The starting design is a 68-residue minibinder that lays its fourth strand alongside a strand of its target, an acyl-CoA thioesterase from Apibacter. All structures and binding outcomes here are computed, and none has been measured.

Target sequence: MLVKEPESIHKIRFMDCDPIGHLSNIRYFDYMLNAREDHCLENYQIDNYEQSKKTGCLWVVLQNQIAYIKEVKFNQQIKITSKIIKFSDKTNTVEILMYDKEKKMIHAVLWLTLIYFNLKTRKSEEQPHNIINLFEDLKVNIPEDSFENRVSAFHNKNKEIQTI

Starting binder: GEQTHRYEWPDGSEVTVIIRDKGNGRFVVEEIVRYPRLDLTFYTLFYVNSEALLQSLLALLGLPPYRR

In silico complex, binder last:
């Protein structure tokens, strides 16, 4: 079975928090990006380092959009999910969500857009055919048409949970 | 309201940070980094929902406090 939305559990470490015990804003990226990298390797056998060694091309980050919805505390366990929500011949966009361990409350949303890039020519290239075919099978349709609308939807979802 | 900061990193990357006040305590901070050696521009959009979070983010980016 093809896993469209891989998940992993992570514990927030003391060194990654600010003095009042909350995960610092820049460290959200570390947890979320590392998780996506592991998800790709474990579920799809996609390894950016090996890709660059074999082909001279790799995926580089073109754009990030991140929203900090709910603070994360030192020693909290969180669940990170990732999924492809959009792609083109040269790019793909991943939605990475950070939840509490029980997957009830959303703590952060990240949209990561990557472009396939040739290190020698310093130009973008079409993603490999086998990768495009994989993305066609993996793509998850989401209801919102913009990051801002997606974030608003998650804020509303959290509010509904808290009023129960 | 919109405030813009422009500067360079030591490696020569050109940085623009735009702070947009969306009202009701919400802010969007756009960081635009142009890396001239690769002819690429990297974009990061930070959506924060309080002035306290905005000030913390700006401090991490090495920018002065936000003032209206």
């Amino acid at each position: 079975m093809l896993v469209k939305e891989p998940e992993s559990i992570h514990k927030i470490r003391f060194m990654d928090c600010d003095p009042i015990g909350h995960l610092s804003n820049i460290r959200y990226f570390d947890y979320m990006l590392n998780a996506r990298e592991d998800h790709c390797l474990e579920n799809y056998q996609i390894d950016n380092y090996e890709q660059s060694k074999k082909t001279g091309c790799l995926w580089v980050v073109l754009q990030n959009q991140i929203a900090y919805i709910k603070e994360v505390k030192f020693n909290q366990q969180i669940k990170i999910t990732s999924k492809i929500i959009k792609f083109s011949d040269k790019t793909n966009t991943v939605e990475i969500l950070m939840y509490d361990k029980e997957k009830k409350m959303i703590h952060a949303v990240l949209w990561l857009t990557l472009i396939y890039f040739n290190l020698k020519t310093r130009k973008s290239e079409e993603q490999p055919h086998n990768i495009i075919n994989l993305f066609e099978d993996l793509k998850v349709n989401i209801p919102e048409d913009s990051f801002e609308n997606r974030v608003s939807a998650f804020h509303n979802k959290n509010k509904e949970i808290q009023t129960i | 309201g919109e405030q813009t900061h422009r500067y360079e990193w030591p490696d020569g990357s050109e940085v623009t940070v735009i702070i947009r006040d969306k009202g009701n305590g919400r802010f969007v901070v756009e960081e635009i980094v142009r890396y001239p050696r690769l002819d690429l521009t990297f974009y990061t959009l930070f959506y924060v929902n309080s002035e306290a979070l905005l000030q913390s983010l700006l401090a991490l980016l090495g920018l002065p406090p936000y003032r209206r």

Binder Tyr43, Leu45 and Tyr47 form a ladder of backbone hydrogen bonds with target Leu62, Asn64, Ile66 and Tyr68. Along the same strand, binder Phe42 rests on target Val61, and binder Phe46 meets target Phe29, Ile66 and Tyr68. From the binder's helix, Leu60 touches target Asn25. Each design below modifies the incumbent, the best binder so far, and is compared with it.

Does Y43R/L45P bind better or worse than the starting design?

Prediction: Worse; binding drops. The variant has no reliable placement on the target. Both positions belong to the ladder, and proline lacks the amide hydrogen that strand pairing needs, so it is the natural suspect, though this pair cannot separate the two effects.

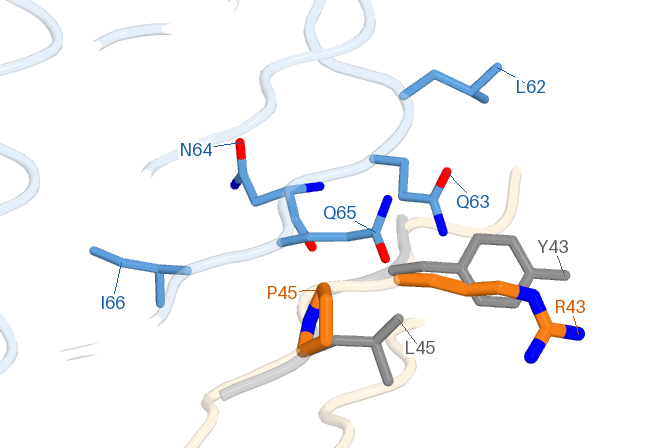
Y43R/L45P overlaid on the earlier pose beside target Leu62 through Ile66, with old side chains gray, new ones orange and target residues blue. The close-ups each come from a single predicted structure, whose polar contacts are dashed; only those that persist from model to model count as bonds in the text.

Would F42V compromise the binder's hold on the target?

Prediction: Unlikely; the hold should tighten greatly. Valine rests on target Val61 just as phenylalanine does. Nearby, binder Thr44 gains a hydrogen bond to target Asn64, while binder Leu40 leaves target Phe117. Valine is compact and favors strands, so it may let the two backbones settle together more comfortably. This design becomes the incumbent.

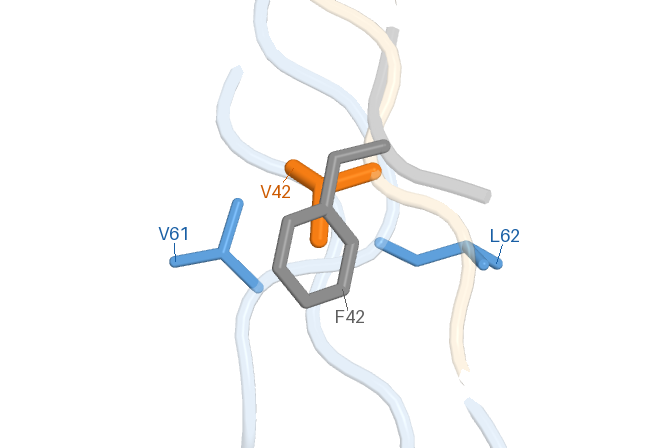
F42V beside target Val61 and Leu62.

Does Y47H improve recognition of the target?

Prediction: No; recognition is essentially unaffected. Histidine keeps the backbone bond to target Ile66 and still lies against Ile66, Ala67 and Phe147. It gives up contact with target Glu148 and gains a hydrogen bond to target Gln65, plausibly an even trade. The incumbent keeps Tyr47.

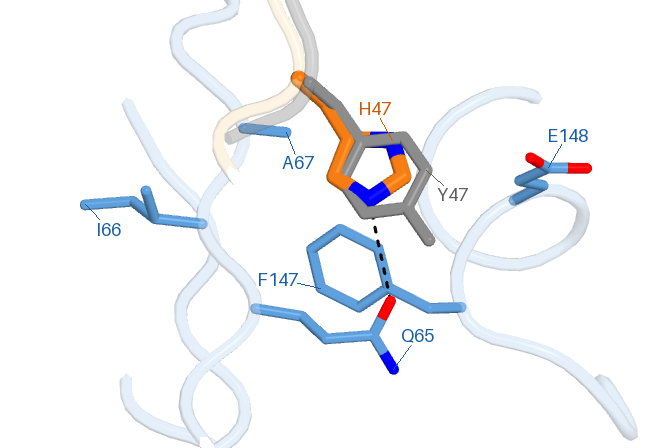
Y47H among target Gln65, Ile66, Ala67, Phe147 and Glu148.

If we are considering ordering N49Q/L57Q, should we expect better or worse binding than the incumbent's?

Prediction: Worse; binding weakens. In the binder's loop, Asn49 only grazes target Tyr68 and His155, and glutamine adds just a brush with target Val151. On the binder's helix, Gln57 turns leucine's faint contact with target Asn25 into a hydrogen bond. These contacts do not explain the decline, and neither substitution is kept.

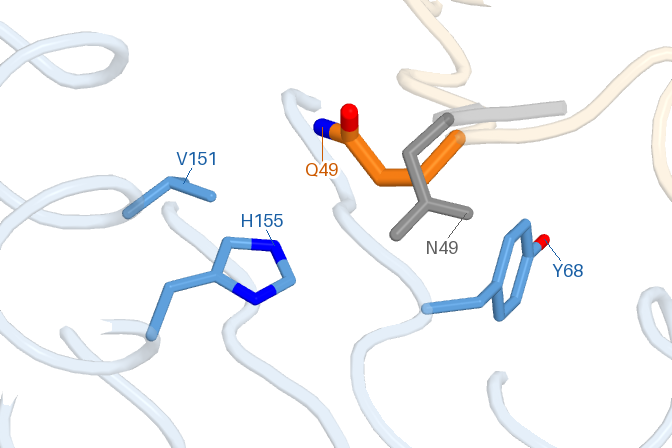
N49Q near target Tyr68, Val151 and His155.

Is T44E/L60F likely to loosen the binder's grip?

Prediction: Yes, severely. In the incumbent, Thr44 hydrogen-bonds to target Asn64, and Leu60 sits against target Asn25 and Ile26. The variant finds no dependable bound arrangement. A charge in the middle of the strand or a bulky ring on the helix could be responsible, and both are set aside.

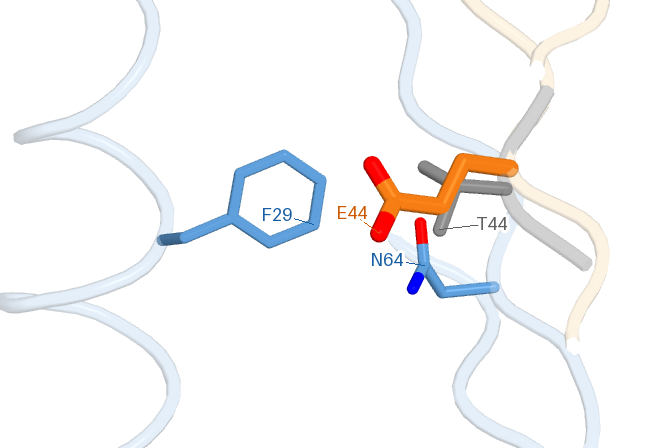
T44E beside target Phe29 and Asn64.

Does N49I help the binder recognize its target?

Prediction: No; recognition worsens sharply. Binder Asn49 makes only glancing contact with target Tyr68 and His155, yet with isoleucine the complex becomes uncertain. Asparagine can adopt backbone angles that most residues resist, so its value may lie in shaping the loop between strand and helix. Asn49 stays.

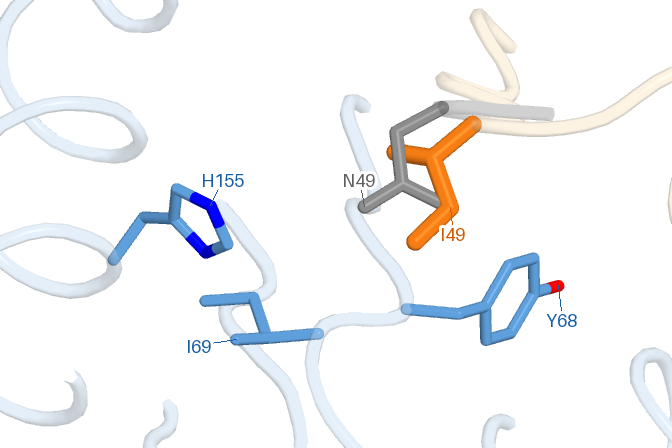
N49I near target Tyr68, Ile69 and His155.

Does Q3K bind better or worse than the incumbent?

Prediction: Neither; it is about the same. Position 3 lies on the binder's first strand, where neither glutamine nor lysine consistently reaches the target. Binder Leu60 loses its contact with target Asn25 at no evident cost. The incumbent stands.

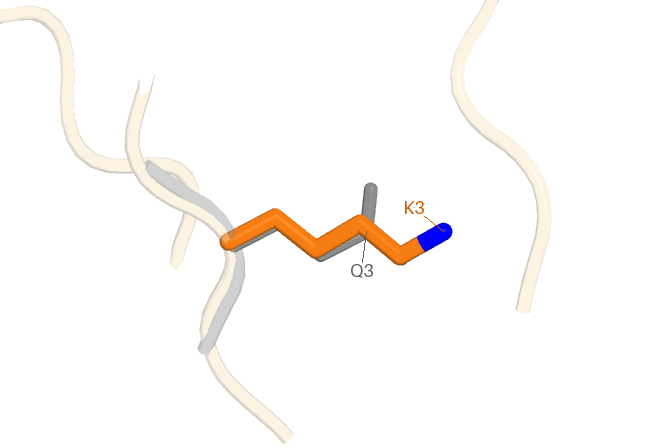
Q3K, with no target residue close enough to draw.

Would L45P on its own compromise the hold?

Prediction: Yes, very probably, and by a wide margin. Binder Leu45 lies against target Gln63 and Gln65 while its backbone pairs with target Asn64 and Ile66. With proline, no convincing docked structure emerges. The likely reason is that proline removes a hydrogen-bond donor and distorts the strand at the center of the ladder. Leu45 is retained.

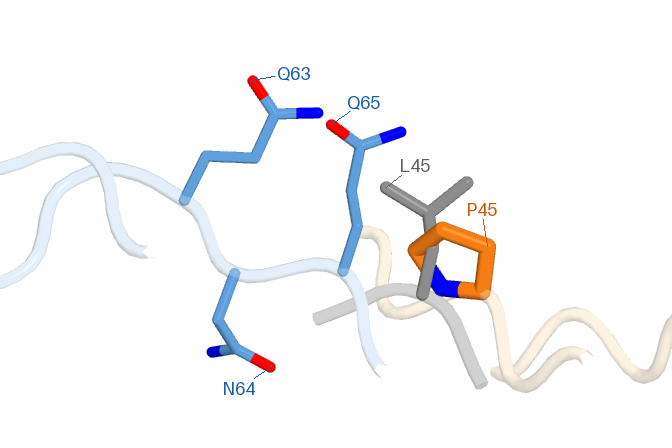
L45P opposite target Gln63, Asn64 and Gln65.

Does N49L confer better recognition?

Prediction: No; recognition is far worse. The light contacts of binder Asn49 with target Tyr68 and His155 again give way to an unresolved binding mode. Leucine does not branch next to the backbone as isoleucine does, so that feature cannot explain both results. The loop seems to prefer a short polar residue, and Asn49 remains.

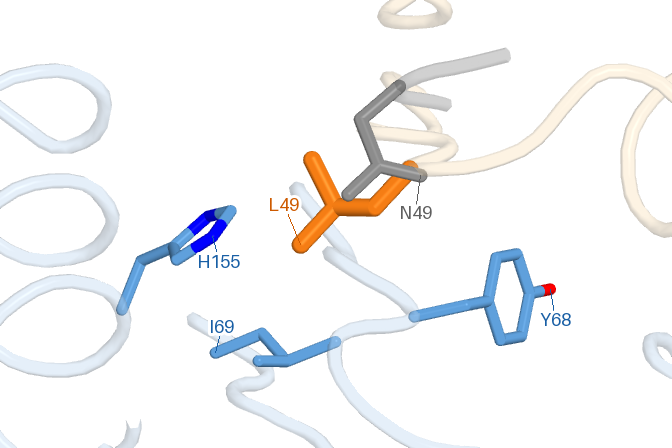
N49L near target Tyr68, Ile69 and His155.

Would ordering T44Y give us a stronger or a weaker binder?

Prediction: A much weaker one. Tyrosine still touches target Asn64 but loses the hydrogen bond that threonine makes to it. Together with the design containing T44E, this suggests that the site suits a small side chain with its polar group close to the backbone. The incumbent keeps Thr44.

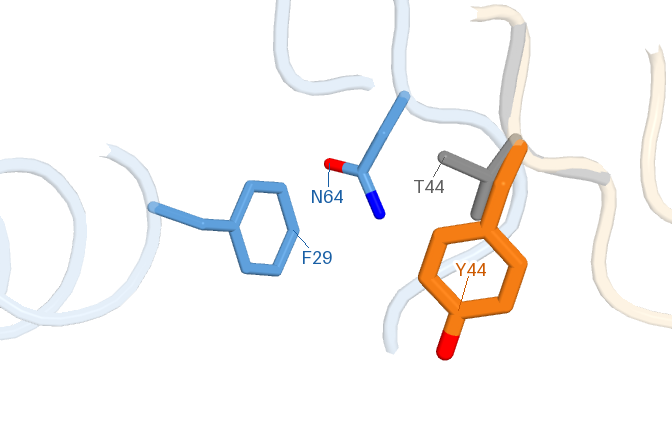
T44Y beside target Phe29 and Asn64.

Would Y43R on its own loosen the grip?

Prediction: Unlikely; the grip should become much firmer. Arginine preserves tyrosine's backbone bonds to target Leu62 and Asn64, and it also lies along target Gln63 and hydrogen-bonds to it. A flexible chain tipped with donors seems well matched to that glutamine. The result also points to proline as the liability in Y43R/L45P. Y43R joins F42V in the incumbent.

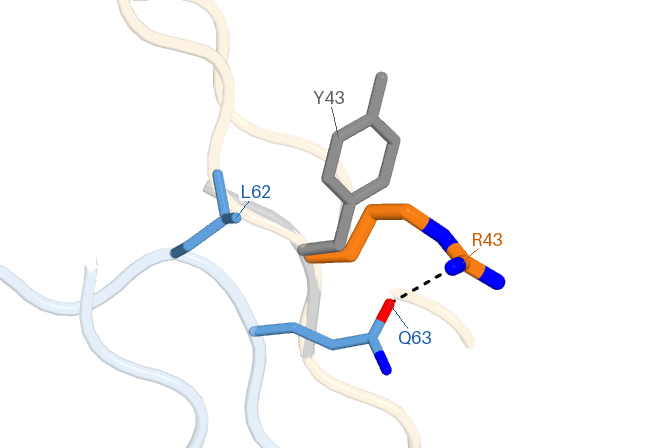
Y43R beside target Leu62 and Gln63.

Does L53R/L60E improve recognition of the target?

Prediction: Yes, greatly. Both positions are on the binder's helix. Where Leu53 only skims target Asn25, Arg53 hydrogen-bonds to it, leans on target Tyr68 and forms a salt bridge with target Glu71. Where Leu60 touches target Ile26, Glu60 spans target Ser24, Asn25 and Ile26, hydrogen-bonding to the backbone of the last two and to the Asn25 side chain.

Binder Ser56 and Leu57 also gain contacts with target Asn25. Polar side chains appear to satisfy groups on this patch that leucine cannot, though the credit cannot be divided between the substitutions. Both are carried forward.

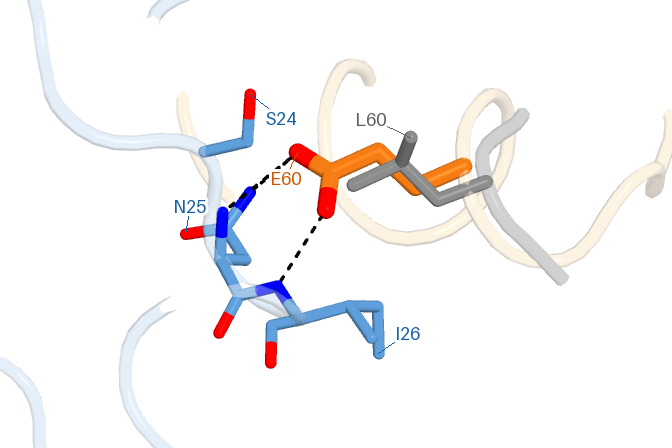
L60E beside target Ser24, Asn25 and Ile26.

Does W9R bind better or worse than this new incumbent?

Prediction: Neither; binding is much the same. Swapping an aromatic ring for a charge is a big chemical change, but neither residue makes lasting contact with the target from the binder's first strand. The substitution is not adopted.

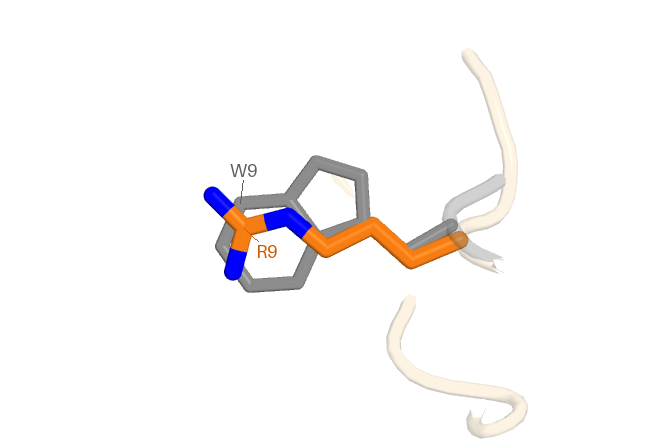
W9R, with no target residue near enough to show.

Is H5Y/L45F likely to compromise the hold?

Prediction: No; the hold probably stays the same. Binder position 5 does not engage the target with either residue. Binder Phe45, like leucine, covers target Gln63 and Gln65 and keeps the backbone pairing. Binder Thr44 recovers a hydrogen bond to target Asn64 that the current incumbent lacks, while binder Arg43 loses its contacts with target Gln63. The incumbent is unchanged.

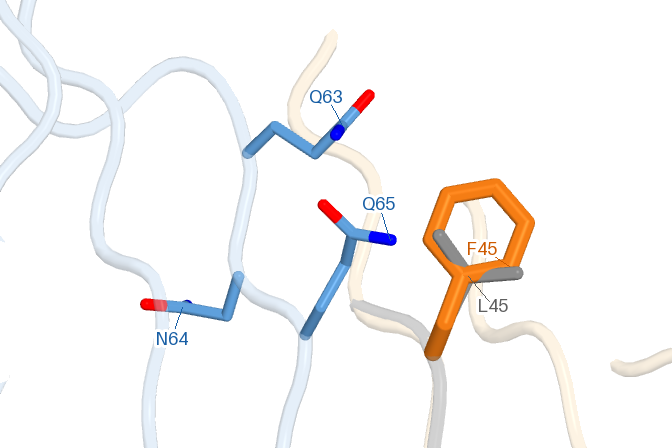
L45F, from the H5Y/L45F design, opposite target Gln63, Asn64 and Gln65.

Does L45F alone confer better recognition?

Prediction: No; recognition is about level. Phenylalanine again preserves leucine's contacts, the same trade between binder Thr44 and Arg43 appears, and binder Leu38 now meets target Phe117. Set against proline, this suggests that position 45 tolerates extra bulk provided its backbone can still pair. Leu45 stays.

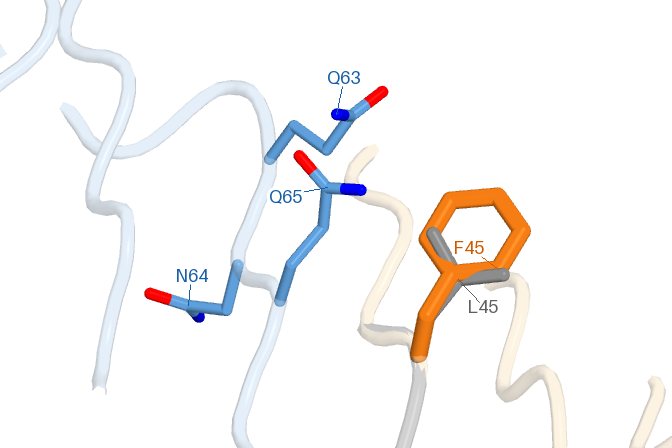
L45F opposite target Gln63, Asn64 and Gln65.

If we order L40W/R53Y, should we expect better or worse binding?

Prediction: Worse; binding falls. Binder Leu40 touches target Val60, and tryptophan extends this to target Leu62, Ile115 and Phe117, with a hydrogen bond to the backbone of target Val61. Binder Tyr53 still touches target Glu71, but loses arginine's salt bridge and its contacts with target Asn25 and Tyr68.

Elsewhere, binder Thr44 bonds to target Asn64, binder Leu61 reaches target Ile26, and binder Leu57 leaves target Asn25. Losing the arginine's network may outweigh the added packing, although neither substitution is tested alone. Both are dropped.

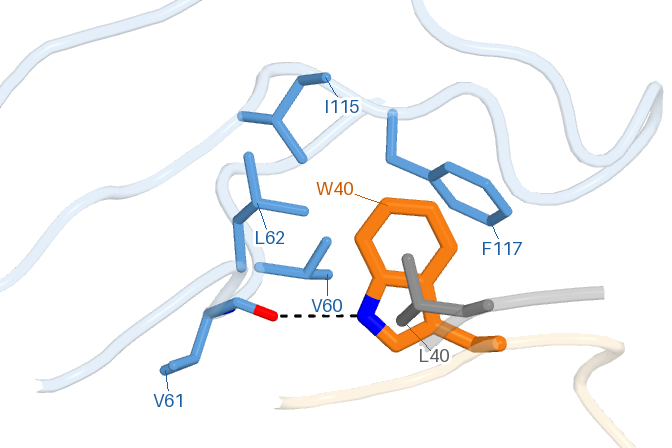
L40W among target Val60, Val61, Leu62, Ile115 and Phe117.

The best design overall carries F42V/Y43R/L53R/L60E. It is predicted to bind far better than the start, and its interface is modelled with confidence.

Final binder: GEQTHRYEWPDGSEVTVIIRDKGNGRFVVEEIVRYPRLDLTVRTLFYVNSEARLQSLLAELGLPPYRR

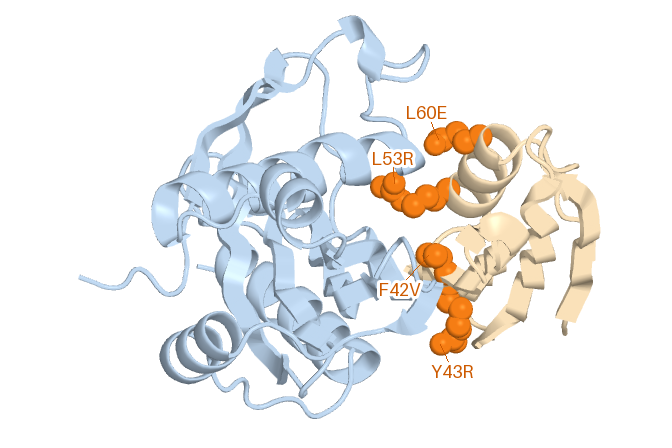
The whole final complex, with the target pale blue, the binder pale orange and the side chains that differ from the start as orange spheres.

For this target, the predictions favor an unbroken binder strand whose positions 43, 45 and 47 pair with the target backbone from Leu62 to Tyr68. Along that strand they favor a compact valine at 42 against target Val61, arginine at 43 for target Gln63, and a small polar threonine at 44 beside target Asn64. Position 45 accepts leucine or phenylalanine, and 47 accepts tyrosine or histidine. Binder Phe46 supplies hydrophobic contact, though it is never varied.

On the binder's helix, the predictions favor the charged pair of Arg53, reaching target Asn25 and Glu71, and Glu60, meeting the target backbone at Asn25 and Ile26. They argue against proline in the paired strand, a bulky ring at binder position 44, and isoleucine or leucine in place of the binder's loop residue Asn49.